A phenylalanine on a helix of N utilization substance protein B offers a broad aromatic face to any partner that approaches. This protein, from Chrysiogenaceae, is our target, and the binder is a helical minibinder of 82 residues. Every structure here is predicted, and every effect on binding is a computed judgment of the modelled interface rather than a measurement.

Target sequence: MPSRRSQRENALKLGYALRISRGVFDGGFLEQSAQSFEIPLSDFSRELINAALNPGSGYNDLIDSLAKNADMLTSLDRHLMLQAMGEMDMRHSPAQTIINEYIELAKLYGADNSYRFVNVVLNQYKERLA

Starting binder: MSEEERERNARANATQLRKVEGLLDYYLRNKEHYTKEESLAKLEYYKLVARGLKRRSPGLPREAYEELIRRIEEALREARRR

The predicted pose of the binder on its target:
Amino acid sequence: MPSRRSQRENALKLGYALRISRGVFDGGFLEQSAQSFEIPLSDFSRELINAALNPGSGYNDLIDSLAKNADMLTSLDRHLMLQAMGEMDMRHSPAQTIINEYIELAKLYGADNSYRFVNVVLNQYKERLA
Amino acid sequence: MSEEERERNARANATQLRKVEGLLDYYLRNKEHYTKEESLAKLEYYKLVARGLKRRSPGLPREAYEELIRRIEEALREARRR
């Protein structure tokens, strides 16, 4: 079974691809991509993808309320934060663990220095869960 | 990072680079079978993977990753014009 870190990363890449496809890549894309990279698509990855594509109430509002320079965020940075908040709602891992993992993903995939804003947003969301 | 660990990471990245190259090659041979939207989504995904590989290995041979990303970006420009 792939690590939780790997499952989060796979979910981010595949979920974002589905987002920008605007529905063109249904379930067949997910299976084909997992086979091409020889990585099983886990139930956890599928849950994360679904959560990011169907964000909870208020996720985007929180991001927007904290983004004074919203033009500096890419659509991938936003998708990443939606996935992270969705994972926090699942309560399968400690919120601080989730924050740390998504900061690392933002360093790999996000805009330069966007991980600092990701940290702010996710910590604010963590406080709301308390 | 040990030299052995660095070599292992480089081999893993090279394997994934070749997989993305294969996916791009397949896309290019079959692009008439995809709508514009399908093309854009596939190519954006391939670019995302390639950029992640490049960022994981700073200071390693970058020319292959940069060439792959350039090829994907050219394919994206073509697909956007469709």

That phenylalanine is the target's Phe37, and at the outset the binder's Lys19, Val20, Leu23, Tyr45 and Val49 gather around it. The binder's second helix supplies most of the interface, running from the target's Val24 and Phe25 to its Leu108 and Tyr109. Each mutant is made from the running best and compared with it.

Glu38Gln in the binder is computed to be about neutral and is not kept. The glutamate only grazes the target's Val24 and Phe25, and the glutamine only grazes its Asp26, so there seems to be little at stake in this pose.

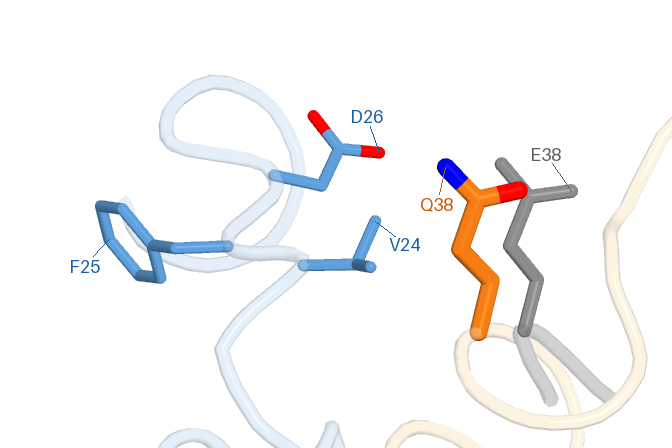
Glu38Gln is shown with the old side chain in gray, the new one in orange, and the target's Val24, Phe25 and Asp26 in blue. Each close-up shows one of several predicted models, with close polar atoms joined by dashes; the text follows the consensus of the predictions, so the two can differ.

Ala41Val/Arg55Lys is expected to hurt. Ala41 sits against the target's Ser21 and Phe25, while Arg55 forms a salt bridge with target Asp112 and hydrogen bonds to the target backbone at Lys107, Leu108 and Gly110. The mutant cannot be placed reliably, leaving no new contacts to inspect. Lysine cannot reproduce arginine's fan of hydrogen bonds, and branched valine suits a helix less well than alanine, so either could be responsible.

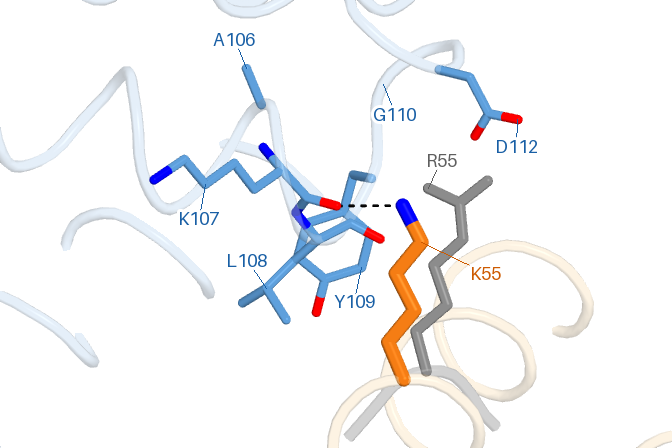
Arg55Lys is shown beside the target's Lys107, Leu108, Gly110 and Asp112.

Thr35Ser is computed to be favorable and becomes the running best. Neither side chain at this binder loop position makes lasting contact with the target, so the contacts do not explain the gain.

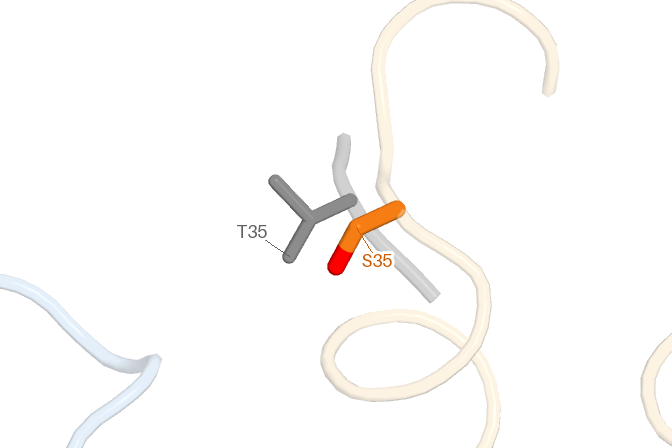
Thr35Ser is shown with no target residue near enough to draw.

Tyr46Trp/Arg51Ile, in the second helix, is expected to help, and both mutations are carried forward. Tyr46 has no stable partner, whereas tryptophan just reaches the target's Phe37. Arg51 only brushes the target's Tyr109 and Gly110, whereas isoleucine settles against Tyr109. Elsewhere, binder Glu37 gains contact with target Arg22, though binder Lys19 loses its salt bridge to target Glu38 and Arg55 its bond to target Lys107. Added nonpolar contact may outweigh those losses, but neither mutation can be credited alone.

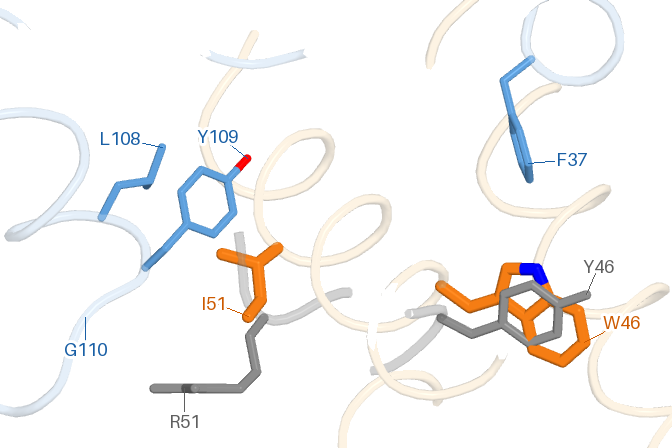
Tyr46Trp and Arg51Ile appear with the target's Phe37, Leu108, Tyr109 and Gly110.

Glu38Gln, made on this new background, is computed to be unfavorable. Glu38 now rests on the target's Val24 and Phe25, and glutamine keeps only Phe25. The contact between binder Glu37 and target Arg22 also goes, although Trp46 presses closer to target Phe37. The same mutation can evidently matter more once its position is more engaged.

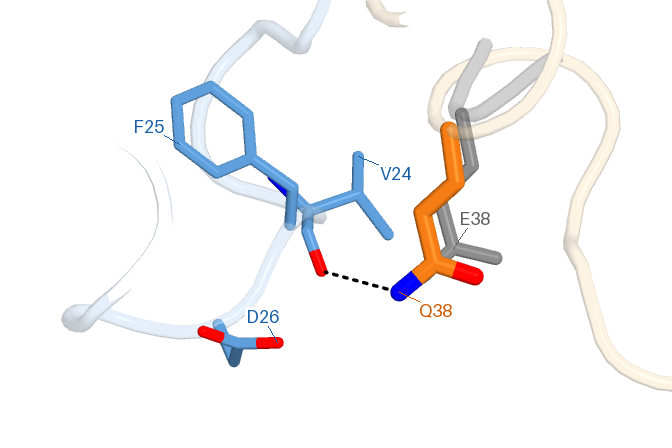
Glu38Gln is drawn next to the target's Val24, Phe25 and Asp26.

Glu37Pro/Glu38Gln is expected to make little difference, so the running best stands. Proline gives up Glu37's salt bridge with the target's Arg22 and only skims its Ser21, while Gln38 makes no lasting contact. Proline is often tolerated at the start of a helix, but the contacts do not reveal why these losses cost so little.

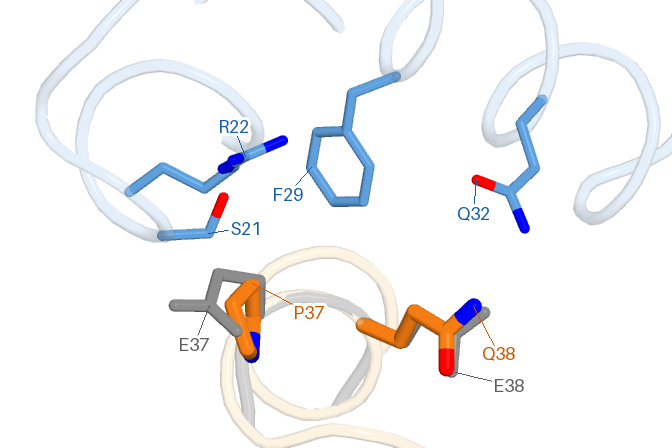
Glu37Pro/Glu38Gln is shown near the target's Ser21, Arg22, Phe29 and Gln32, with the old binder laid onto the new pose.

Tyr45His is expected to hurt badly. From the middle of the second helix, the tyrosine lies against the target's Lys13, Leu14, Ala17, Ser33 and Phe37. Histidine keeps several of these neighbors, reaches target Phe29, and adds hydrogen bonds to Ser33 and the Lys13 backbone, but it loses Phe37. The likely lesson is that new hydrogen bonds need not compensate for a smaller, more polar ring in a largely nonpolar site.

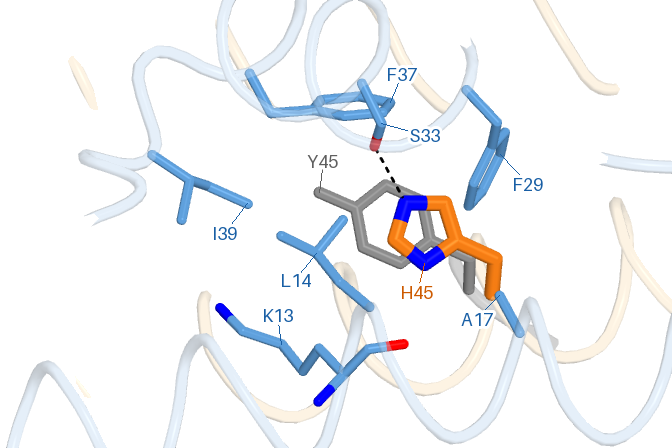
Tyr45His is shown among the target's Lys13, Leu14, Ala17, Phe29, Ser33 and Phe37.

Leu48Phe is computed to be strongly unfavorable. The leucine fits among the target's Lys13, Leu76 and Tyr109, and phenylalanine touches these along with its Leu12 and Tyr16. Wider contact is no guarantee of a better fit: the rigid ring may crowd a space that suits leucine.

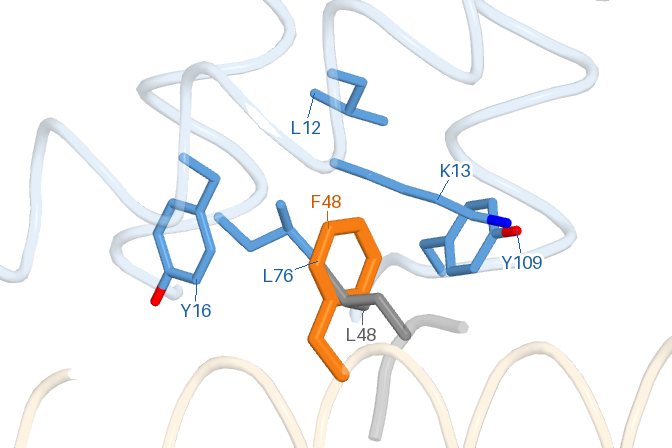
Leu48Phe appears with the target's Leu12, Lys13, Tyr16, Leu76 and Tyr109.

For Ile51Lys the computed effect is about neutral, and isoleucine stays. Lysine still lies on the target's Tyr109 and adds a hydrogen bond to its backbone, while binder Arg55 regains its links to target Lys107 and Asp112. Lysine's hydrocarbon stem probably stands in for isoleucine. Binder Glu37 loses its packing against target Arg22 here too, which suggests that this loss alone is not decisive.

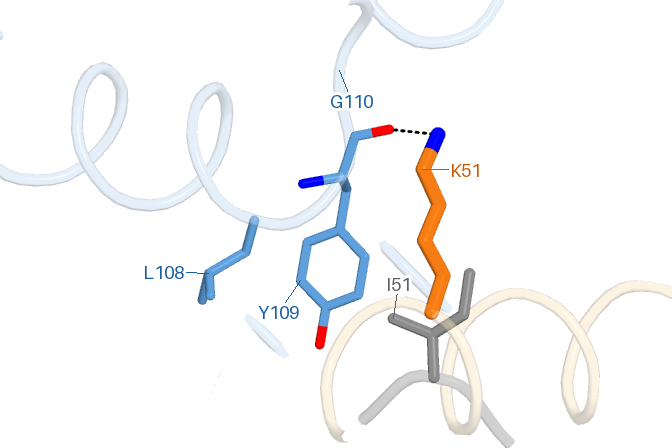
Ile51Lys is drawn beside the target's Leu108, Tyr109 and Gly110.

Lys42Asn is expected to hurt severely. The lysine leans on the target's Phe25, and with asparagine no dependable pose emerges. Asparagine is short, polar and a poor helix former, so it may unsettle the main binding helix, though there are no new contacts to confirm this.

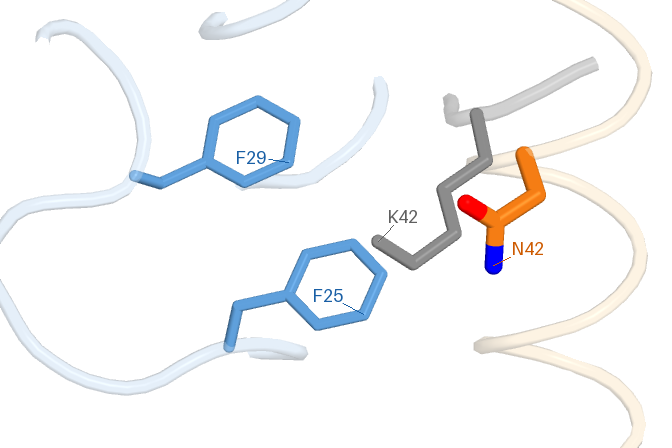
Lys42Asn is shown with the target's Phe25 and Phe29.

The triple mutant Gln16Lys/Glu38Gln/Glu73Asp is computed to be unfavorable. In the first helix, Gln16 makes a hydrogen bond to the backbone of target Phe37, which lysine does not replace. Binder residue 38 moves from the target's Val24 and Phe25 to its Phe29, and residue 73, in the third helix, has no lasting contact either way. The lost bond may matter, but Glu38Gln alone is already unfavorable on this background.

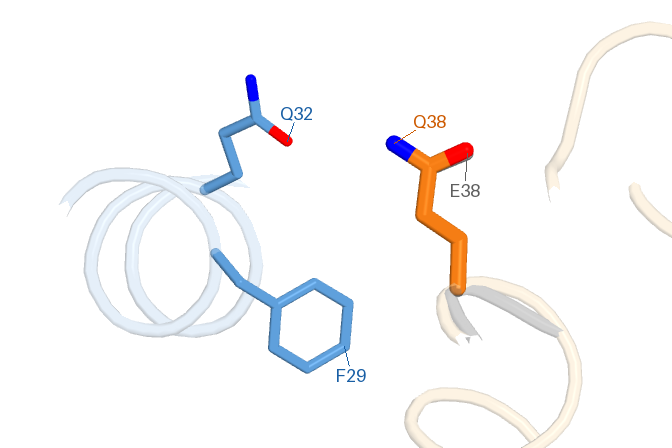
Glu38Gln is shown near the target's Phe29 and Gln32, with the old binder superimposed on the new pose.

Gln16Ile is computed to be highly unfavorable. Isoleucine's side chain cannot form a hydrogen bond to the backbone of target Phe37 and makes only glancing contact with that residue. Both replacements at position 16 lose the bond, which suggests that it helps to hold this pose.

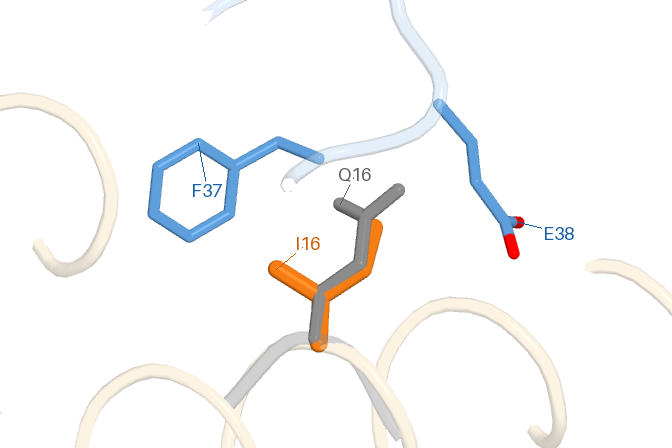
Gln16Ile appears beside the target's Phe37 and Glu38.

Glu38Gln/Ala41Leu/Glu44Met is expected to help, and all three mutations enter the running best. Ala41 touches the target's Ala17, Ile20, Ser21 and Phe25; leucine keeps Ala17 and reaches Leu18, Phe29, Ser33 and Phe37 instead of the others. Met44 retains the glutamate's contacts with target Tyr16 and Ile20 and adds Ala17, while residue 38 leaves target Val24 and Phe25 for a light touch on Phe29. The changed partners suggest that the helix shifts its seat. Greasier side chains on a greasy surface plausibly explain the gain, but it belongs to the set as a whole.

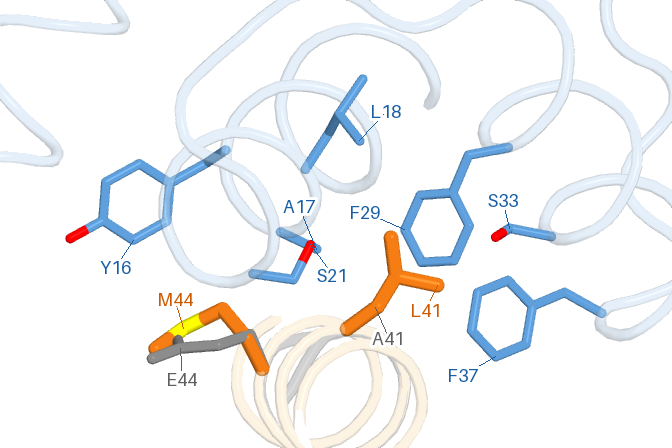
Ala41Leu and Glu44Met are shown with the target's Tyr16, Ala17, Leu18, Phe29, Ser33 and Phe37, the old binder laid onto the new pose.

Leu40Ile/Leu48Met is expected to hurt greatly. Isoleucine keeps the target's Ser21 and adds Ile20, and methionine keeps its Lys13, Tyr16 and Tyr109 and adds Leu76. Meanwhile binder Leu41 loses target Ser33, and Glu37 no longer lies against target Arg22. These modest changes hardly explain so large a drop. Isoleucine's branching near the backbone or methionine's flexibility could contribute.

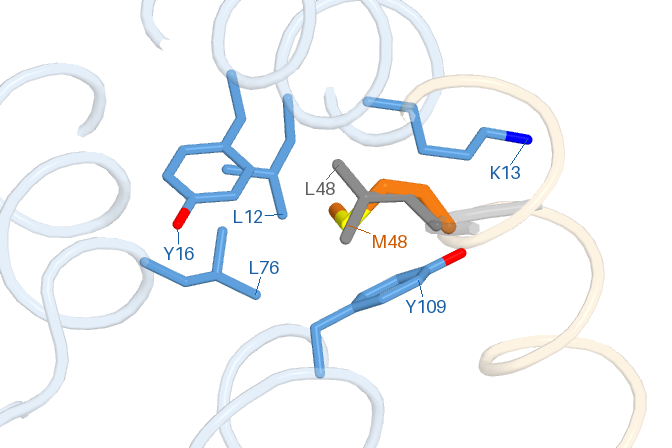
Leu48Met is drawn among the target's Leu12, Lys13, Tyr16, Leu76 and Tyr109.

Lys42Ala is computed to be favorable and is kept. In the current pose the lysine forms a hydrogen bond to target Ser36 and rests on Phe37; alanine keeps only the latter contact. The binder's Gln38 and Trp46 now close onto that ring, Leu41 trades it for target Leu14, and Arg55 loses its bond to target Gly110. A small side chain may let its neighbors settle. Unlike asparagine, alanine also favors a helix, although the two are tested on different backgrounds.

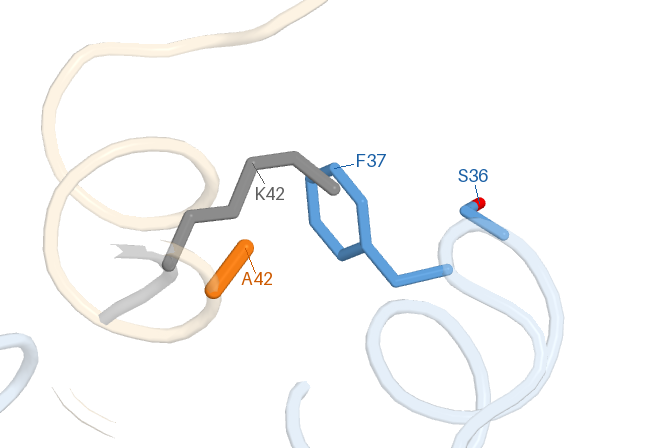
Lys42Ala is shown next to the target's Ser36 and Phe37.

Leu48Phe/Arg55Gln/Arg56Lys is computed to be very unfavorable and is discarded. In the running best, Leu48 nestles among the target's Lys13, Tyr16 and Tyr109, both arginines lie on its Leu108, Arg55 bonds to that residue's backbone, and Arg56 pairs with target Glu9. The mutant yields no trustworthy pose. Since Leu48Phe alone fares badly on an earlier background, the share owed to the arginines is unknown.

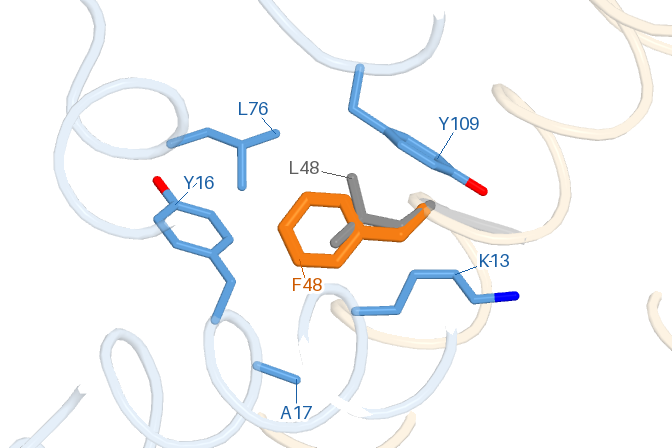
Leu48Phe appears with the target's Lys13, Tyr16, Ala17, Leu76 and Tyr109, the mutant laid onto the earlier design's pose.

The overall best carries Thr35Ser/Glu38Gln/Ala41Leu/Lys42Ala/Glu44Met/Tyr46Trp/Arg51Ile. It is computed to be far more favorable than the starting binder, and its interface is predicted with confidence.

Final binder: MSEEERERNARANATQLRKVEGLLDYYLRNKEHYSKEQSLLALMYWKLVAIGLKRRSPGLPREAYEELIRRIEEALREARRR

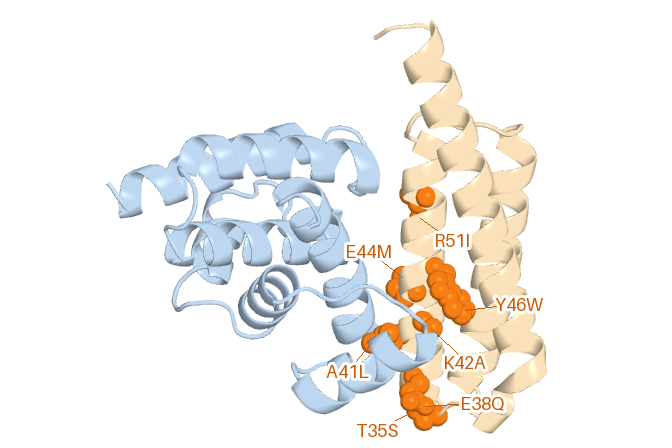
The whole final complex is shown with the target in pale blue, the binder in pale orange, and the side chains that differ from the start as orange spheres.

Against this target, the predictions favor one helix with a largely nonpolar face. At its center, the binder's Leu41, Met44 and Tyr45 cover the target helix from Lys13 to Ile20, with Tyr45 also forming a hydrogen bond to target Asn10. Leucine at 48 fits among the target's Lys13, Tyr16 and Tyr109, and position 51 accepts either isoleucine or lysine against Tyr109. Around target Phe37, a small alanine at 42 is favored, flanked by the binder's Tyr34, Gln38 and Trp46. Charges sit at the ends, where the binder's Arg55 and Arg56 meet target Leu108 and Glu9, and its seemingly more dispensable Glu37 meets target Arg22.

The predictions disfavor histidine at binder position 45, phenylalanine at 48 and asparagine at 42, as well as replacing Gln16, at least in the earlier pose. They also disfavor Leu40Ile/Leu48Met and the combinations that replace Arg55, although no single mutation in those sets can take all the blame.